Reading a nanobody's interface with a schistosome TSR2 homolog

The target is the pre-rRNA-processing protein TSR2 homolog from Schistosomatidae, the blood flukes, and the sequence used may be one domain of it. Its site is mostly helical, running from loop residue N30 through Q33 to K48, and from F58 to E66.

Target sequence: MDLFNLYTKKILDSWTALRLGLNQESGGPNTQQKVGLLYEHLPQVILKSKHEDEISDFLEDYLDDELNIICEDNSHEEVARLIYEGLLLFRNKNTHELQDKIDKLTTGCNLNQCLPQDQTTDADDLTCSESDSGSEEDIDME

The binder is a 113-residue nanobody, numbered sequentially along its chain rather than by an antibody scheme.

Starting sequence: QVQLQESGGGLVQPGGSLRLSCAASGTFRLSMIVGWYRQAPGKERELVASIIRNGVTKYAESVEGRFTISRDNVKNTLYLQMNSLKPEDTAMYYCRDRVSNSWGQGTQVTVSS

The predicted pose of the binder on its target:
């Protein structure tokens, strides 16, 4: 569990849209708390997911609804795919390969365009615009 | 401001069941992450169960298999179905919205023979 949590944390740390939203306080005065809640709860969402799209849907909804971030470049899908790859390694107890993925994230291959042509396995397309606090169902009354 | 109102507590015999409800008042909608906490006499407040808008749940070990958390996003309401109640479940039960960090005032659950 600690290795998978570390892997997930490293992916979120490298997610440009999330970093920009945190720096610009896109979720309002409580943005840092809201990002912290994402880090805290994402592992339970991942561990209970049967399909990659459940993770990507959660990430998209959380960023939009709670942080006012819209991922126009679909970077949430690339982040979810990387997370799901790590989940499969974790479930198969393949700790060596999971550690290798963590090491690659630490050495600077991150969610920015590391492999721009065939980006199907990497979350290189991490370009999101911040939303304008959009939907009326997103009821931050602060 | 956010106001959360719990209901459904009461006195019940061991082995009995109760269903707690938590409604948000006014224009507030429950956030992505909500849950139930409880505080027994002389103990610290503890998580009982949490639920995310997409249905993902987490339970304290002491209640897993006996309690079921659910939410109705249309009615903007959080529920806790408590079955097979034990005297150890006696506590004040609070609903909490984690994103807004809002708490209800609590509803008492007492399980005694």
């Amino acid at each position: 569990m600690d290795l998978f949590n570390l892997y997930t944390k490293k992916i979120l740390d490298s997610w440009t849209a999330l970093r920009l939203g945190l720096n610009q306080e896109s979720g309002g005065p409580n943005t840092q708390q809201k990002v912290g809640l994402l880090y805290e709860h994402l592992p339970q969402v991942i561990l209970k997911s049967k399909h990659e799209d459940e993770i990507s849907d959660f990430l998209e909804d959380y960023l939009d609804d709670e942080l006012n971030i819209i991922c126009e470049d679909n970077s949430h899908e690339e982040v979810a795919r990387l997370i799901y790859e790590g989940l499969l390694l974790f479930r198969n107890k393949n700790t060596h390969e999971l550690q290798d993925k963590i090491d690659k994230l630490t050495t600077g291959c991150n969610l920015n365009q590391c492999l721009p042509q065939d980006q199907t396995t990497d979350a290189d397309d991490l370009t999101c615009s911040e939303s304008d606090s959009g939907s009326e169902e997103d009821i931050d009354m602060e | 401001q956010v106001q959360l109102q719990e209901s459904g507590g009461g006195l019940v015999q061991p082995g009995g069941s109760l269903r707690l409800s938590c409604a948000a008042s006014g224009t507030f909608r429950l956030s992505m992450i909500v849950g139930w906490y409880r505080q027994a006499p002389g103990k610290e407040r503890e998580l009982v169960a949490s639920i995310i808008r997409n249905g993902v749940t987490k339970y304290a070990e002491s209640v897993e298999g006996r309690f079921t958390i659910s939410r109705d996003n249309v009615k903007n309401t959080l529920y806790l179905q408590m079955n097979s109640l034990k005297p150890e479940d006696t506590a004040m039960y609070y609903c909490r919205d984690r994103v807004s960090n809002s708490w209800g005032q609590g509803t008492q659950v007492t399980v005694s023979s």

Nothing here was measured: every structure and outcome is a computed prediction. Each design is compared with the reference, the best design so far.

At the start, the binder's CDR1 sets M32 and I33 against target Y62 and nearby residues. In CDR2, I52 and V56 meet target Q44, while R53 forms salt bridges with D65 and E66. In CDR3, R98 and V99 lie against target L37.

What does R29D do in CDR1? It is predicted to weaken binding. Binder R29 has no consistent contact with the target, and with aspartate the complex cannot be placed reliably. The contacts do not explain the loss, though swapping a positive charge for a negative one may be unfavorable against so acidic a protein.

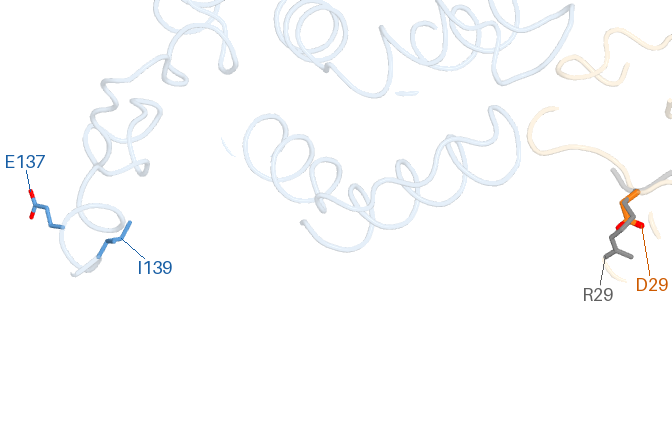
R29D with target E137 and I139, showing the old side chain in gray, the new one in orange and target residues in blue. Here and below, any dashes link polar atoms that lie close in one sampled model; only those that persist from model to model count as bonds in the text.

What happens with V56G in CDR2? Binding is predicted to weaken sharply. The binder's valine rests against target Q44 and V45, whereas the glycine design has no dependable pose. Removing the side chain probably costs a nonpolar contact and may loosen the loop, but the uncertain structure cannot confirm either.

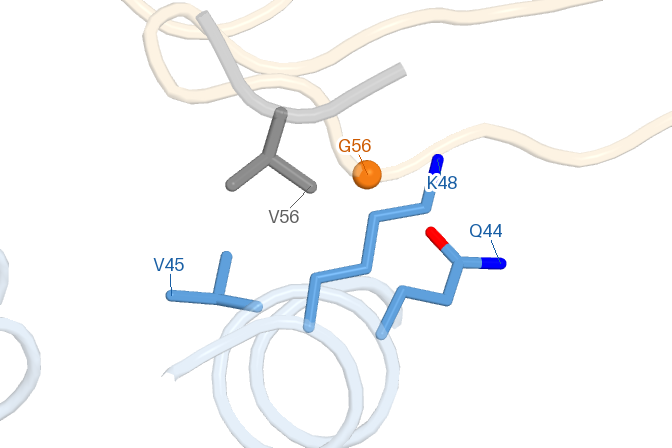
V56G beside target Q44, V45 and K48.

How does K58M fare in CDR2? It is predicted to strengthen binding greatly and becomes the reference. The binder's lysine only grazes target Q44 and K48, while methionine settles against H41 and Q44. Binder S50 and R98 also gain hydrogen bonds to H41. A flexible, uncharged chain plausibly fits this helix face better than a positive charge near K48.

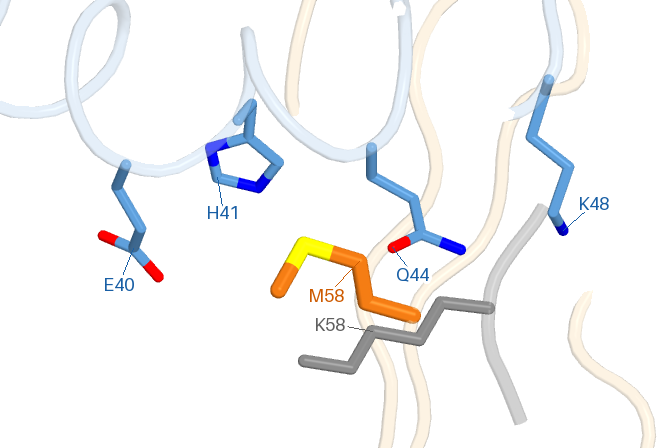
K58M with target E40, H41, Q44 and K48.

Does S31T in CDR1 make a difference? Predicted binding is essentially unchanged, so the K58M reference stays. Serine and threonine both just brush target E66. The added methyl group apparently finds little to engage at this edge of the interface.

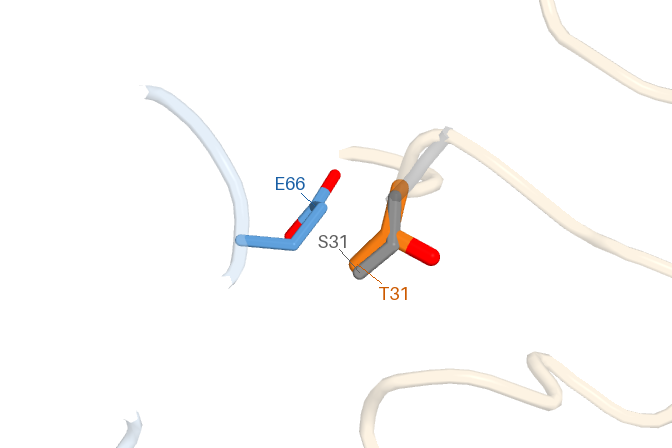
S31T next to target E66.

What about V56I+R98M, spanning CDR2 and CDR3? The pair is predicted to leave binding about the same and is not kept. Binder I56 retains target Q44 and V45 but loses K48. M98 keeps the backbone hydrogen bond to Q33 and the contact with L37, while giving up arginine's salt bridge to E40 and hydrogen bond to H41. The salt bridge thus seems dispensable here, perhaps because methionine mimics arginine's long nonpolar stem, although one mutation could be masking the other.

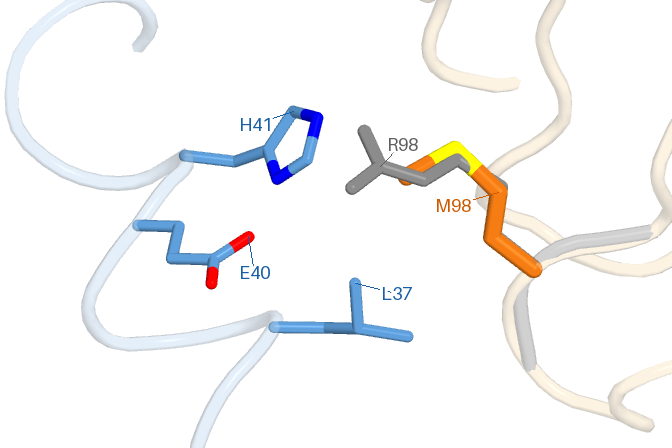
R98M with target L37, E40 and H41.

What is the effect of N54K in CDR2? It is predicted to impair binding severely. The binder's asparagine makes only glancing contact with target F58, and lysine forms a salt bridge with D61. That new pairing does not explain the result. One possibility is that the loop needs asparagine's compact shape or backbone preferences.

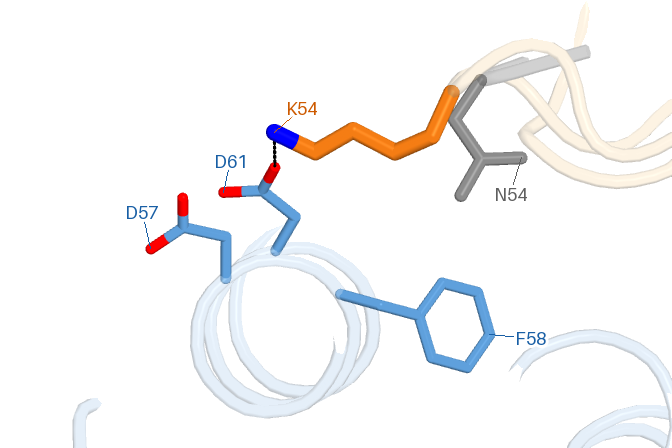
N54K near target D57, F58 and D61.

And I52V, also in CDR2? This mutation is predicted to improve binding, and it joins K58M in the reference. Valine touches target H41 and F58, as isoleucine does. Around it, binder I33 gains contact with L37, S50 with H41 and M58 with E40, although R98 loses its hydrogen bond to H41. The smaller side chain may let its neighbors sit closer to the helix.

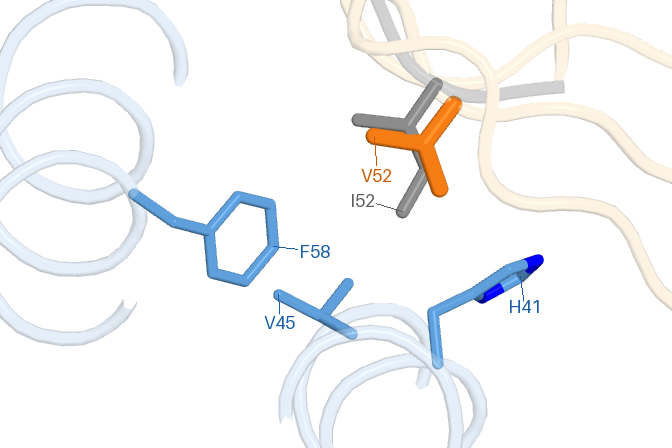
I52V among target H41, V45 and F58.

What follows from R98E in CDR3? A large weakening of binding is predicted. Glutamate preserves the backbone hydrogen bond to target Q33 and the contact with L37, but the salt bridge to E40 disappears, and binder S50 sits less closely against H41. Unlike the neutral methionine tried earlier, glutamate brings a negative charge toward E40, so repulsion is a likely contributor.

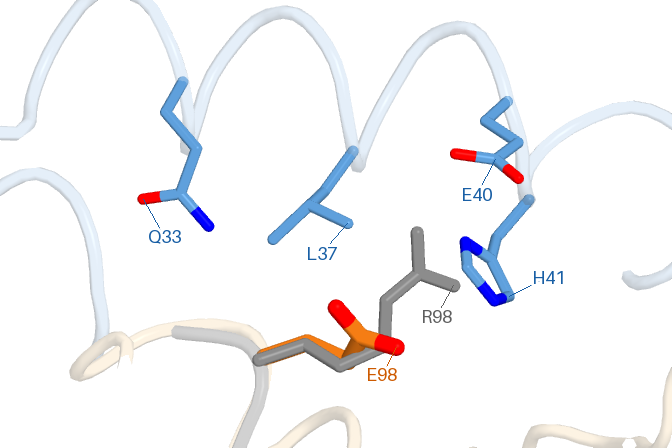
R98E with target Q33, L37, E40 and H41.

How does the CDR2 loop take N54Y? The mutation is predicted to weaken binding substantially. In this reference, binder N54 lightly touches target V45 and F58. Tyrosine lies against F58 and D61 and hydrogen bonds to D61. As with lysine, a larger residue reaches D61 yet fares worse, which suggests that the loop's fit matters more than added contacts.

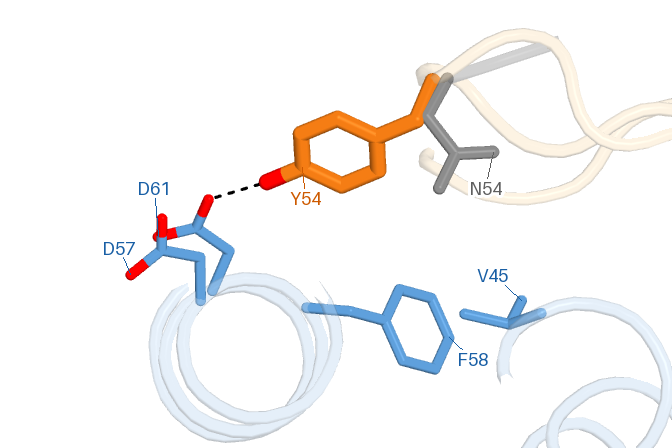
N54Y with target V45, D57, F58 and D61.

What does I33S change in CDR1? Binding is predicted to be heavily impaired. The binder's isoleucine spans target L37, H41 and Y62, but serine reaches only H41, to which it hydrogen bonds. Binder S50 loses its hold on H41, while R98 gains a hydrogen bond there and the T57 backbone gains one to K48. These polar gains apparently cannot replace nonpolar bulk between the target's helices.

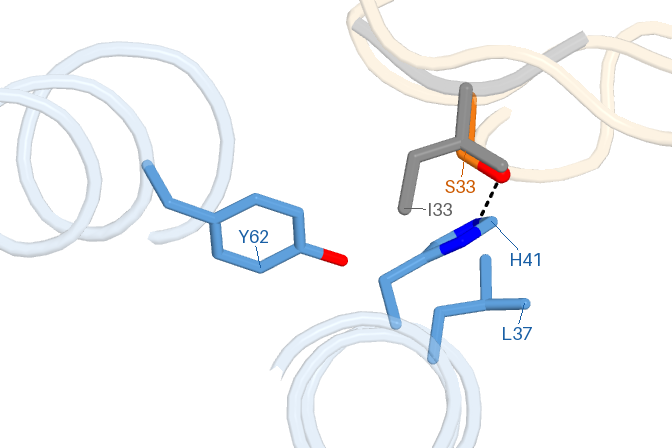
I33S facing target L37, H41 and Y62.

Does N101S in CDR3 matter? It is predicted to impair binding. Binder N101 skims target N30 and Q33, and the shorter serine keeps no stable contact. Even a light touch at the rim may contribute, though such faint contacts are thin evidence for a mechanism.

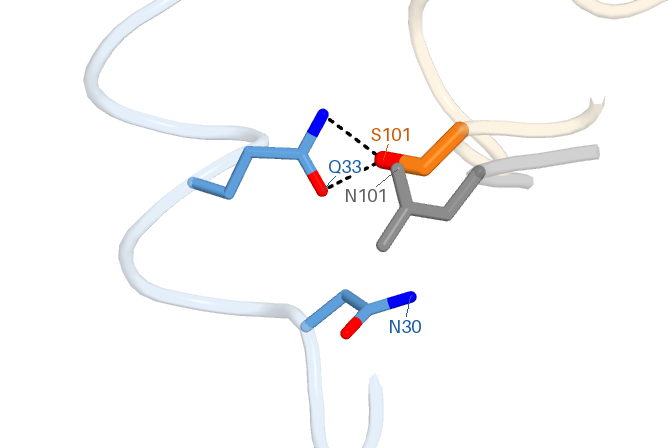
N101S near target N30 and Q33.

How do V56I+R98I work together? They are predicted to weaken binding considerably. Binder I56 keeps target V45 and K48 but loses Q44. I98 holds only L37, without the bonds to Q33 and E40. Binder I33 also loses L37, and S50 loses H41. The branched isoleucine may suit position 98 less well than methionine, but the reference has changed since that design, and neither mutation is isolated.

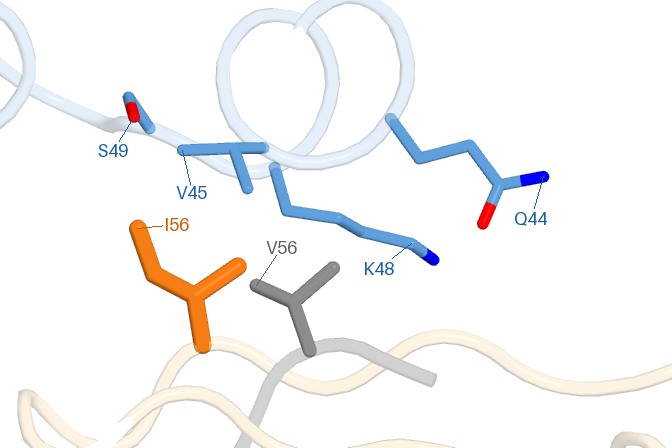
V56I with target Q44, V45, K48 and S49.

What comes of S50D+R98D, in CDR2 and CDR3? The prediction is much weaker binding. Binder D50 keeps serine's hydrogen bond and contact with target H41. D98 retains Q33 and L37 but has no salt bridge to E40. Elsewhere, binder V52 loses H41 and M58 loses E40. Added negative charge near E40 is a plausible cause, though the two aspartates cannot be judged separately.

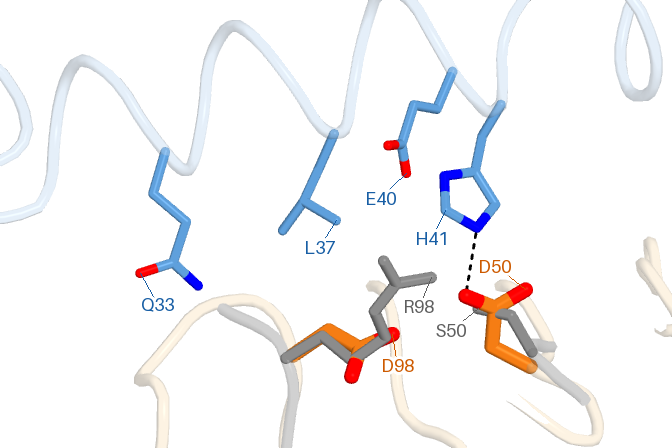
S50D+R98D with target Q33, L37, E40 and H41.

What does R98T do by itself? It is predicted to impair binding strongly. Threonine touches target Q33, K34 and L37, but its backbone hydrogen bond goes to N30 instead of Q33, and the E40 salt bridge is gone. Binder V52 loses H41, M58 loses E40 and V99 loses K34. The short, branched residue appears to shift the binder's seating.

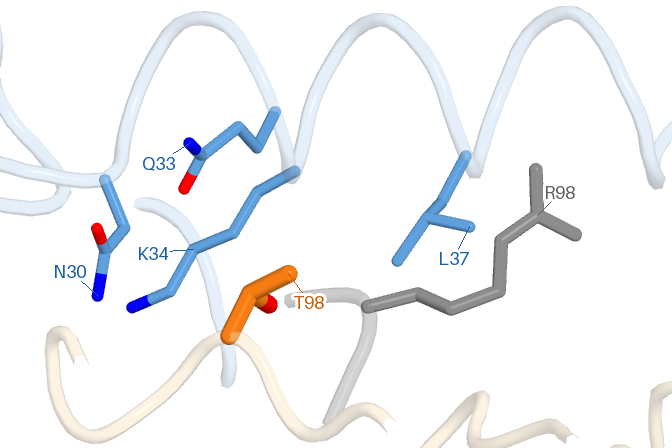
R98T with target N30, Q33, K34 and L37, the old binder overlaid on the new pose.

And R98N at the same position? Binding is predicted to weaken, though less than with threonine. Asparagine stays against target L37 but makes neither the backbone hydrogen bond to Q33 nor the salt bridge to E40. It probably lacks the reach that arginine and methionine share.

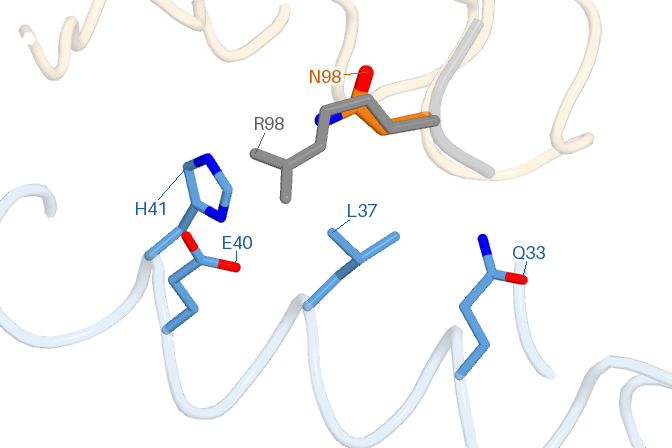
R98N beside target Q33, L37, E40 and H41.

What results from T57A+V99T, in CDR2 and CDR3? The pair is predicted to strengthen binding, and both mutations enter the reference. Binder position 57 only grazes target Q44, before and after. T99 keeps valine's contacts with K34 and E66 and adds L37 and Y62, while binder R53 loses its salt bridge to E66 and M58 loses E40. Threonine is shaped like valine, with a hydroxyl that may suit these partly charged surroundings, but neither mutation can be credited alone.

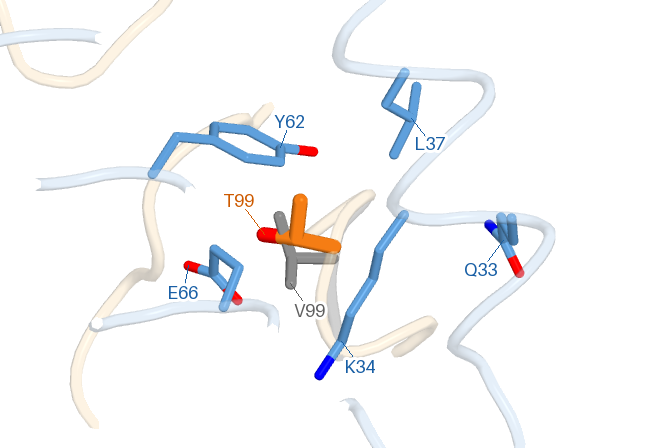
V99T among target Q33, K34, L37, Y62 and E66.

How does R98T behave on this new reference? It is again predicted to weaken binding greatly. Threonine retains only target L37, losing arginine's bonds to Q33 and E40. The contacts differ from those of the earlier R98T design, but both results suggest that a short side chain serves this position poorly.

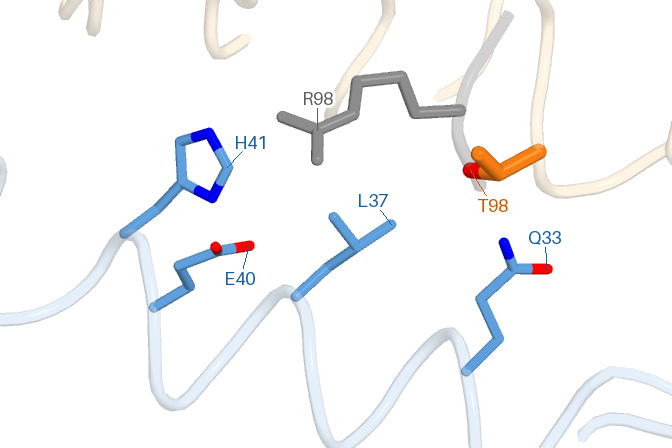
R98T with target Q33, L37, E40 and H41.

The best design overall is K58M+I52V+T57A+V99T. It is predicted to bind much more strongly than the starting nanobody, and its interface is modelled with confidence.

Final sequence: QVQLQESGGGLVQPGGSLRLSCAASGTFRLSMIVGWYRQAPGKERELVASIVRNGVAMYAESVEGRFTISRDNVKNTLYLQMNSLKPEDTAMYYCRDRTSNSWGQGTQVTVSS

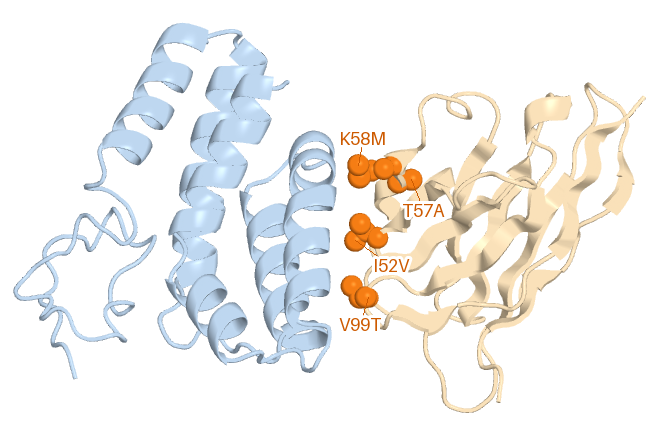
The final complex, with the target in pale blue, the binder in pale orange and side chains that differ from the start as orange spheres.

So what does this target want from a binder? The predictions favor nonpolar side chains of fitting size across its helices: binder I33 against target L37, H41 and Y62, V52 against H41 and F58, V56 against Q44, V45 and K48, and M58 against H41 and Q44. Binder M32 covers D61, Y62 and E66, S50 hydrogen bonds to H41, and R53 pairs with D65, though none of those three was mutated alone.

In CDR3, the predictions favor a long side chain at binder position 98, lying along target L37 with its backbone bonded to Q33. Arginine also pairs with E40, while methionine is tolerated in the one combination tried. T99, carried with A57, suits the patch formed by target K34, L37, Y62 and E66.

The predictions argue against short, branched or acidic residues at binder position 98, aspartate at 29, and trimming I33, V56 or N101. They also favor leaving N54 in place, since the larger residues that reach target D61 are predicted to weaken binding despite their new bonds.